# Study Guide: A Nanobody Against a MerR Family Regulator

The target is a MerR family transcriptional regulator from Paracoccaceae.

Target sequence: MTLLTRTQLCEALRVETTRIDVWISAGWIRPVVAEGDPGPRFSPADTARAAFLLSLERDMALDAETVETMLSLVDQIHGLRHELRRLGQAIEAQPEHVRREIAARVSGRPGG

Starting nanobody, numbered sequentially along the chain: EVQLVESGGGLVQAGGSLRLSCVASGITIGNHIMAWYRQPPGNERDWVATIVGGTTVYADSVKGRFTVSRDNAKNTLYLQMNSLEPEDTATYYCWDYLGDIWGQGTLVTVSS

Predicted structure:
Amino acid sequence: MTLLTRTQLCEALRVETTRIDVWISAGWIRPVVAEGDPGPRFSPADTARAAFLLSLERDMALDAETVETMLSLVDQIHGLRHELRRLGQAIEAQPEHVRREIAARVSGRPGG
Amino acid sequence: EVQLVESGGGLVQAGGSLRLSCVASGITIGNHIMAWYRQPPGNERDWVATIVGGTTVYADSVKGRFTVSRDNAKNTLYLQMNSLEPEDTATYYCWDYLGDIWGQGTLVTVSS
């Protein structure tokens, strides 16, 4: 688990802390507040999201409405992937014959 | 099955160069948001760089020495590491943001 501090993220992105604070205030990035830490911590996903936000705002000069739409799509993708991962874990927990039956159905082979 | 496989690690003298490769299978990486991370021996996994489309954001500690590129024809992400220092010794991982997929890593050892 790799978490960056606010200062580390600002230094890496070459942005002022005010930009990071605006993103947090807008709900565009939602860092964790760990027990015993004085400030926000940024996961790998938060770091990638911040780099993405910087590209959208600085390099593409997109307005806030467009940025919010793109972030909503990213959140929907993560949500769908989360549900697929949970389903996969449930399938992995099944006996081998059940897993083979499911695999056959997904491939289009008649179940036997 | 979606996989990321890193290669190109090894032993190198300080001041030397290495190029790491991350070959993707089961997905087309195209313009995916992807990142490089590294884990020094006995330490937490640290962020190195994130590529968003044609733009890359680098950690301050590697800026100017490391370059990320990708070759979509080979479905491969690269990390060119120049002017290597002993502090760069780590296992290097590539990561696909939206898929939350990690490679198994490739070890880089920089000797003084």

All structures and binding effects described here are computational predictions; nothing was measured in an experiment.

## Trial 1

Problem: The starting nanobody is the first incumbent. What happens with Tyr58Phe/Tyr97Lys/Leu98Val/Asp100Asn, one mutation in CDR2 and three in CDR3?

Solution: Predicted affinity decreases, and the incumbent stays. In it, the binder's Tyr97 packs against target residues Ala48, Arg49, Val74 and His78. Leu98 packs on target Val74, Ile77 and His78 while its backbone hydrogen-bonds to Arg81, and Asp100 forms a salt bridge with target Arg85. Tyr58 only grazes target Ala12. The variant yields no pose reliable enough to show new contacts. One plausible reason is that Lys97 brings positive charge close to target Arg49, but the four mutations arrive together and none can be singled out.

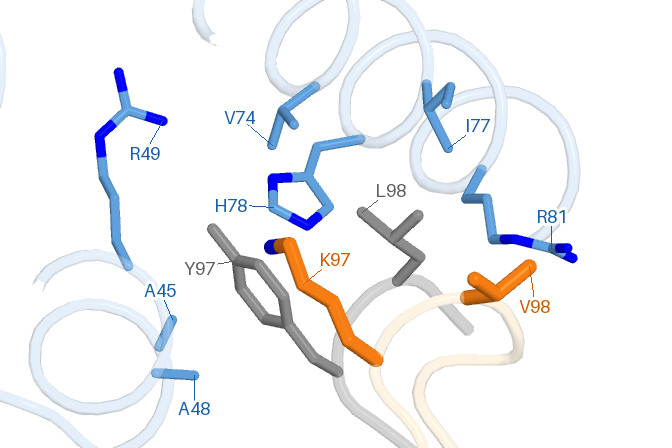
Tyr97Lys and Leu98Val laid onto the earlier design's pose, with the old side chains in gray, the new ones in orange, and target residues including Arg49, Val74 and His78 in blue. Only one of the repeated predictions is pictured each time, with dashes for its possible hydrogen bonds; the description keeps to bonds found in a majority of the models.

## Trial 2

Problem: Trp95 sits in CDR3. How does the single mutation Trp95Phe compare with the incumbent?

Solution: It scores below the incumbent, which is kept. Trp95 packs on target Pro44, Ala45 and Ala48, a small nonpolar patch on a helix. With Phe95, the modelled complex is too uncertain to read contacts from. Phe is still aromatic but smaller, so it probably covers less of this patch.

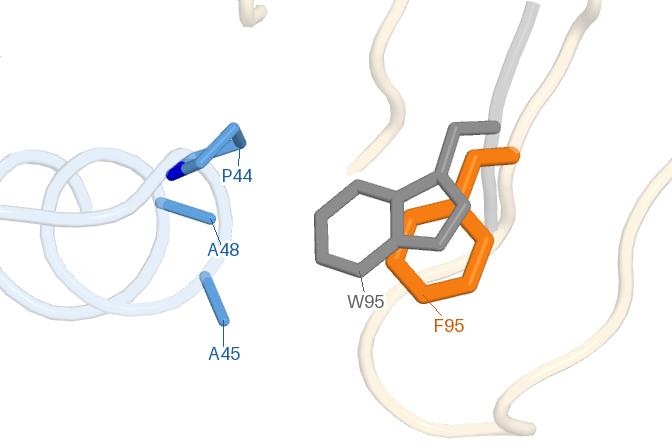
Trp95Phe beside target residues Pro44, Ala45 and Ala48.

## Trial 3

Problem: What does Asp100Asn do on its own, near the end of CDR3?

Solution: Predicted affinity decreases, so the starting design remains the incumbent. Asp100 makes a salt bridge with target Arg85. Asn is close in size but carries no charge, so the loss of that ionic pairing is a likely cause. The variant's own contacts cannot be read with confidence.

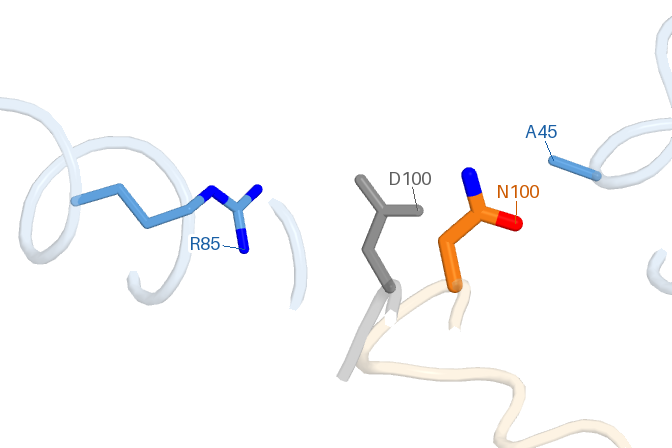
Asp100Asn near target residues Ala45 and Arg85.

## Trial 4

Problem: Tyr97 lies in the middle of CDR3. What is the effect of Tyr97Ser?

Solution: The variant scores below the incumbent and is dropped. Tyr97 lies against target Ala48, Arg49, Val74 and His78, reaching two helical stretches at once. Ser is small and has no ring, so it presumably leaves much of that surface uncovered. No dependable pose is predicted to show what replaces those contacts.

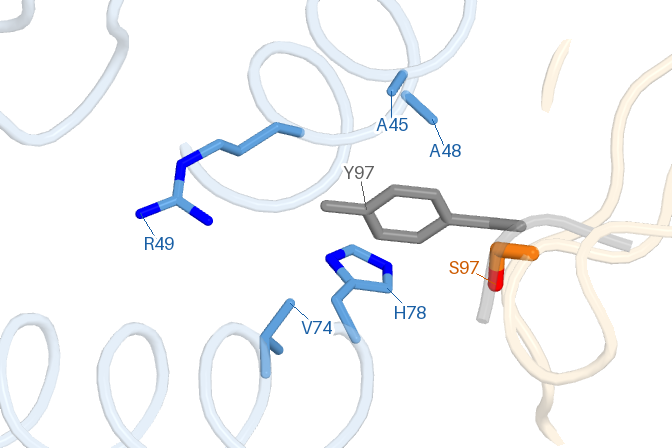
Tyr97Ser laid onto the earlier design's pose, with target residues Ala45, Ala48, Arg49, Val74 and His78.

## Trial 5

Problem: Three CDR2 mutations join one in CDR3: Thr50Arg/Tyr58Met/Ala59Gly/Tyr97Arg. Does the set help?

Solution: No; predicted affinity decreases and the incumbent holds. Before the change, Thr50 packs on target Ala48 and Ala51, Tyr97 covers its usual four residues, and Tyr58 and Ala59 touch target Ala12 only lightly. The new arrangement is not predicted clearly. The set adds two positive charges, one of them at position 97 near target Arg49, which may be unfavorable. The trial cannot say which mutation matters most.

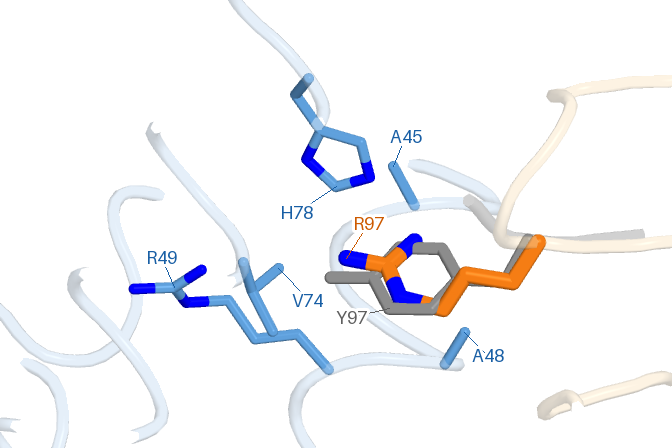
Tyr97Arg laid onto the earlier design's pose, with target residues Ala45, Ala48, Arg49, Val74 and His78.

## Trial 6

Problem: What if position 97 becomes a proline, through Tyr97Pro?

Solution: This variant also scores below the incumbent, and nothing is carried forward. The original Tyr97 packs on target Ala48, Arg49, Val74 and His78. Pro is nonpolar but much smaller and not aromatic, so it likely cannot fill the same space. The prediction offers no firm contacts for Pro97.

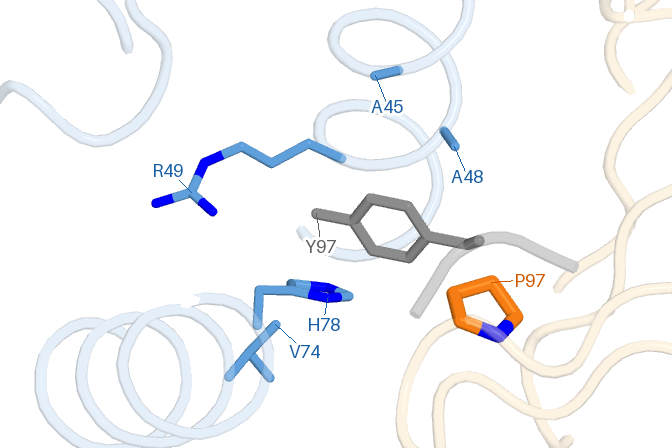
Tyr97Pro near target residues Ala45, Ala48, Arg49, Val74 and His78.

## Trial 7

Problem: Asp100 can also be exchanged for a small polar residue. How does Asp100Thr fare?

Solution: Predicted affinity decreases, and the incumbent is unchanged. As with Asn, the replacement is neutral and cannot keep the salt bridge to target Arg85, which is the simplest explanation available. Where Thr100 would sit is left uncertain.

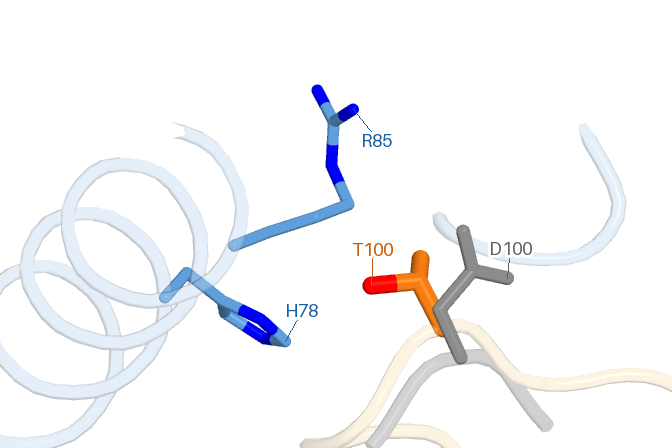
Asp100Thr near target residues His78 and Arg85.

## Trial 8

Problem: What is the effect of Val52Pro/Tyr58Lys/Ala59Pro/Tyr97Lys, with three mutations in CDR2 and one in CDR3?

Solution: The combination scores below the incumbent, so the starting design is kept once more. Val52 packs on target Ala51, Phe52 and Ser55, and Tyr97 on Ala48, Arg49, Val74 and His78; Tyr58 and Ala59 merely brush Ala12. None of the replacements has a trustworthy modelled position. Losing the aromatic ring at 97 may contribute, but Pro52, Lys58 and Pro59 cannot be judged separately here.

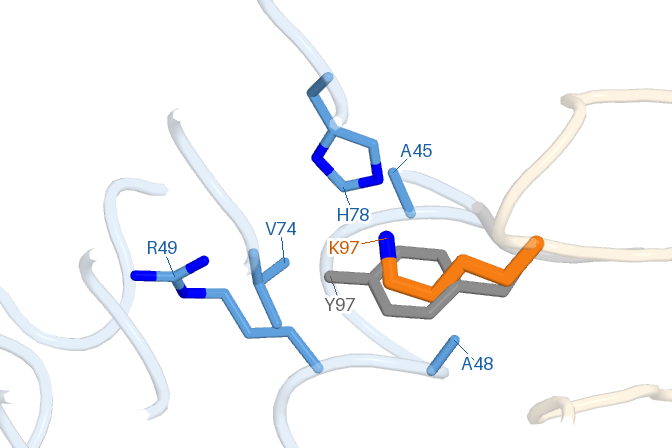
Tyr97Lys laid onto the earlier design's pose, with target residues Ala45, Ala48, Arg49, Val74 and His78.

## Trial 9

Problem: Gly53 is a CDR2 residue. What does Gly53Leu do?

Solution: Predicted affinity increases by a large margin, and the Leu53 design becomes the new incumbent. Gly53 has no steady contact with the target, whereas Leu53 lightly touches target Ser55 and Met60. Elsewhere, the side chain of the binder's Glu44 gains a hydrogen bond to the backbone of target Thr2, and Trp47 now packs on target Leu4. The salt bridge between Asp100 and target Arg85 disappears, so this gain does not depend on it. Leu supplies a nonpolar side chain where Gly has none, which probably helps near Met60, though such light contact does not fully explain so large a change.

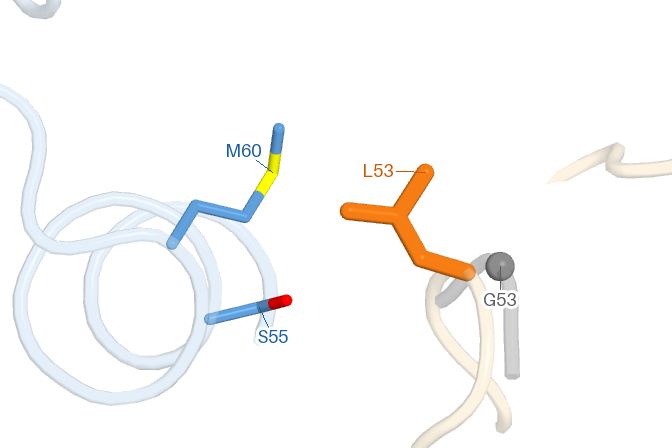
Gly53Leu near target residues Ser55 and Met60.

## Trial 10

Problem: From the Leu53 incumbent, CDR1 is altered by Ile33Leu. What follows?

Solution: Predicted affinity drops sharply, and the incumbent stays. Ile33 packs on target Phe52; Leu33 packs on both Ala51 and Phe52, so the local contact is not lost. Other binder contacts do go: Tyr37 with target Met1, Trp47 with Leu4 and Thr50 with Ala48. Tyr37 gains a hydrogen bond to the backbone of Pro44, and Leu53 packs on Met60. Ile and Leu are equally nonpolar but differently shaped, so the swap may disturb the surrounding fit.

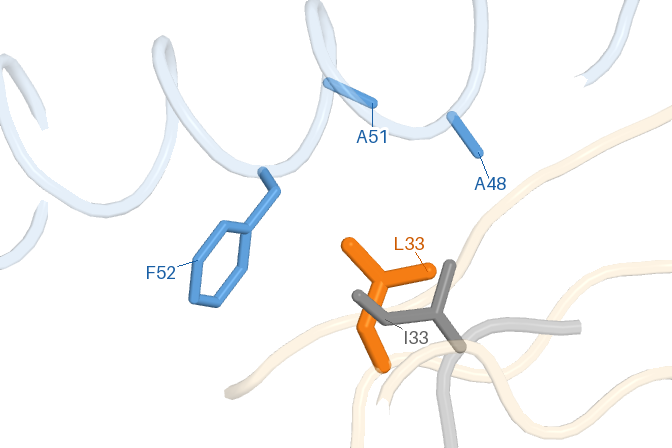
Ile33Leu near target residues Ala48, Ala51 and Phe52.

## Trial 11

Problem: Four mutations spread over all three CDRs: Thr28Ile/Ile33Val/Gly54Arg/Gly99Asn. Where does the variant rank?

Solution: It scores below the incumbent, which is retained. Val33 still packs on target Phe52, Ile28 has no steady contact, and Arg54 comes only marginally near target Asp59. At position 99, the backbone hydrogen bond shifts from target Arg85 to Arg81. Meanwhile, Glu44 loses its packing on target Met1 and its hydrogen bond to the backbone of Thr2, and Tyr37 also leaves Met1. That weaker hold on the start of the target chain may explain the result, but no single mutation can be blamed.

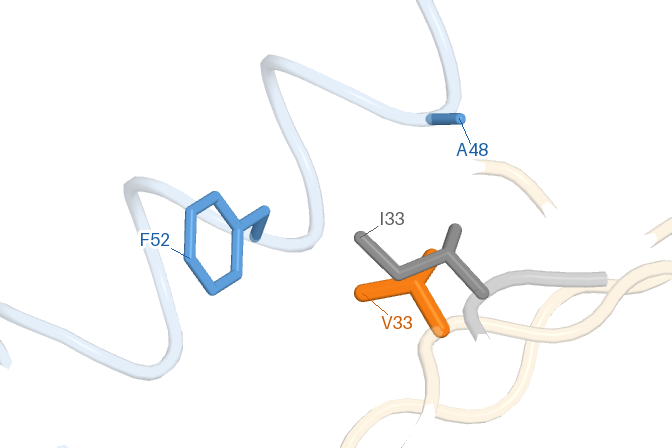
Ile33Val near target residues Ala48 and Phe52.

## Trial 12

Problem: What does Thr50Val/Val52Ile/Tyr97Arg/Leu98Tyr do, with two mutations in CDR2 and two in CDR3?

Solution: Predicted affinity falls far below that of the incumbent. There, Thr50 packs on target Ala48, Val52 on Ala51 and Phe52, and Leu98 on Ile77 and His78. Tyr97 packs on Ala45, Ala48, Val74 and His78 and also hydrogen-bonds to His78. No reliable pose emerges for the variant. Arg97 again places positive charge near target Arg49, a possible penalty, but the other three mutations may matter as much.

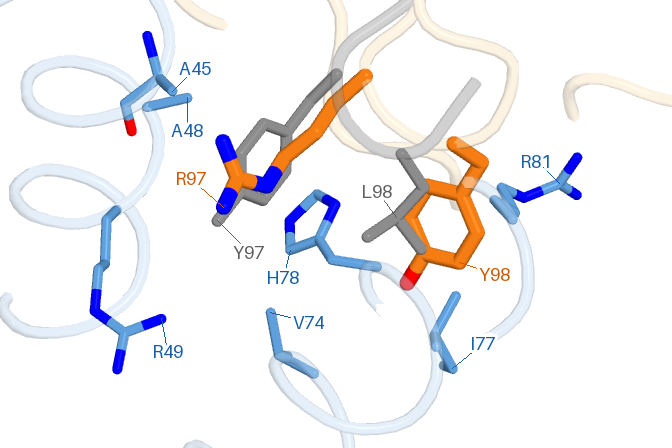
Tyr97Arg and Leu98Tyr laid onto the earlier design's pose, with target residues including Arg49, Val74, Ile77 and His78.

## Trial 13

Problem: Tyr58 is at the edge of CDR2. How does Tyr58Leu alone compare?

Solution: It scores far below the incumbent, so Tyr58 is kept. This is puzzling, because Tyr58 makes only slight contact with target Ala12, and Leu58 has no confidently predicted position. The contacts do not explain the size of the drop.

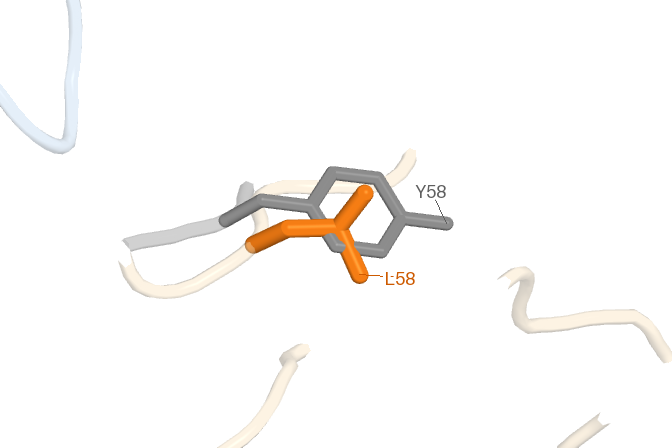
Tyr58Leu, with no target residue close enough to be drawn.

## Trial 14

Problem: Can another large aromatic residue serve at position 97? The mutation is Tyr97Trp.

Solution: Predicted affinity decreases strongly, and the incumbent remains. Tyr97 packs on target Ala45, Ala48, Val74 and His78 and hydrogen-bonds to His78. Trp keeps the aromatic character but is bulkier and lacks the Tyr hydroxyl, so it may not suit the same space. The model does not commit to a pose that would test this.

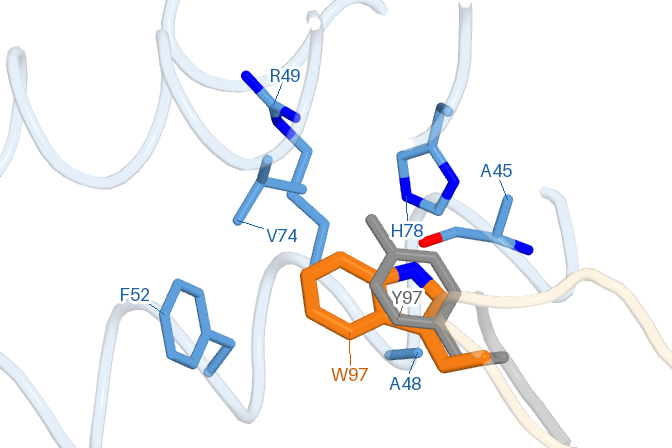
Tyr97Trp near target residues including Ala45, Ala48, Arg49, Val74 and His78.

## Trial 15

Problem: Leu53 is now part of the incumbent. What does Leu53Tyr do?

Solution: The variant scores far below the incumbent, and Leu53 stays. Leu53 lightly touches target Ser55 and Met60; Tyr53 has no clearly predicted contacts. Tyr is larger and more polar, and may fit less well beside Met60. The slight contacts at stake do not account for so large a loss.

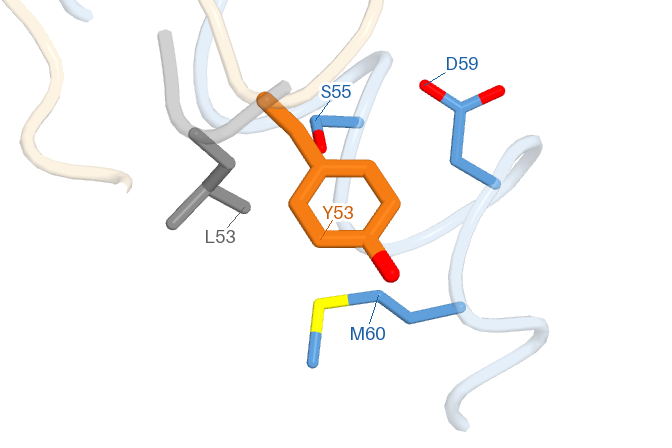
Leu53Tyr near target residues Ser55, Asp59 and Met60.

## Trial 16

Problem: Two CDR1 mutations combine with one in CDR2 and one in CDR3: Gly30Glu/His32Ser/Val52Pro/Gly99Asn. What is the outcome?

Solution: Predicted affinity increases, and this variant replaces the incumbent. Glu30 and Ser32 have no steady target contact, like the residues they replace. Position 52 moves from packing on target Ala51 and Phe52 to packing on Ala51 and Ser55. Asn99 keeps the backbone hydrogen bond to target Arg85 and adds side-chain contact with Arg81, including a hydrogen bond. Nearby, Thr50 packs on Ala51 and the backbone of Thr55 hydrogen-bonds to Asp59, while Leu98 loses its packing on His78. The polar Asn side chain probably suits Arg81, but the gain belongs to the set, not to any one mutation.

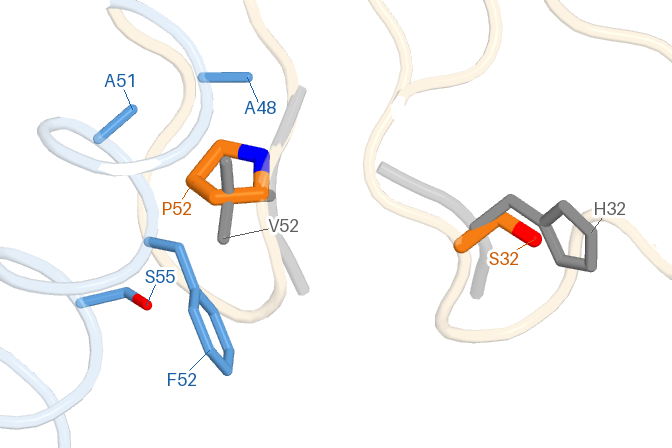
Val52Pro and His32Ser near target residues Ala48, Ala51, Phe52 and Ser55.

## The Final Design

The overall best is the Trial 16 design, which carries Leu53 together with Glu30, Ser32, Pro52 and Asn99. It scores far above the starting nanobody, and its modelled interface is held with moderate confidence.

Final nanobody: EVQLVESGGGLVQAGGSLRLSCVASGITIENSIMAWYRQPPGNERDWVATIPLGTTVYADSVKGRFTVSRDNAKNTLYLQMNSLEPEDTATYYCWDYLNDIWGQGTLVTVSS

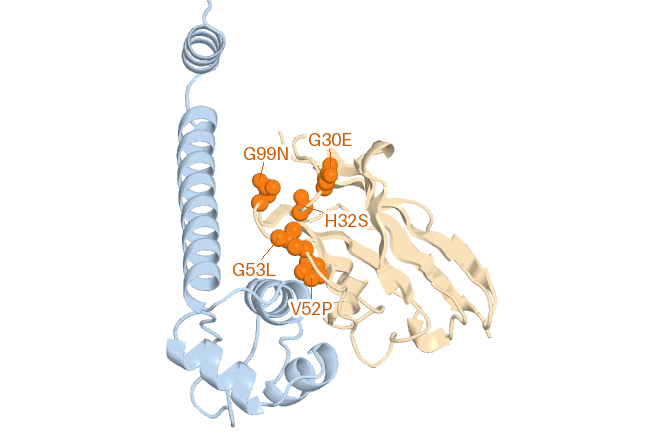
The whole final complex, with the target in pale blue, the binder in pale orange, and the side chains that differ from the start as orange spheres.

## What This Target Wants from a Binder

The predictions favor a nonpolar, aromatic core in CDR3. Tyr97 is the most thoroughly tested position: Ser, Pro and Trp each lower predicted affinity alone, and Lys and Arg appear only in sets that also fall. A ring of Tyr's size with a hydroxyl seems to suit the surface around Ala48, Val74 and His78, and positive charge near Arg49 is best avoided. Trp95 is favored over Phe against Pro44, Ala45 and Ala48.

In CDR1, Ile33 is favored beside Phe52; Leu is much worse, while Val was tried only within a losing set. In CDR2, position 53 favors a mid-sized nonpolar side chain: Leu far outscores both Gly and Tyr. Tyr58 is also worth keeping, though its contacts do not show why.

Some lessons stay open. Replacing Asp100 with a neutral residue hurts the starting design, yet its salt bridge is absent from the final one, so a negative charge there is a cautious preference. Pro52 and Asn99 each appear in one losing and one winning set, so their value may depend on their companions. Asn99 does offer Arg81 a polar partner in the final model.

Finally, the framework matters. Glu44, Arg45 and Trp47 hold the start of the target chain at Met1, Thr2 and Leu4 in the final model. These residues were never mutated, so keeping them is a sensible inference, not a tested rule.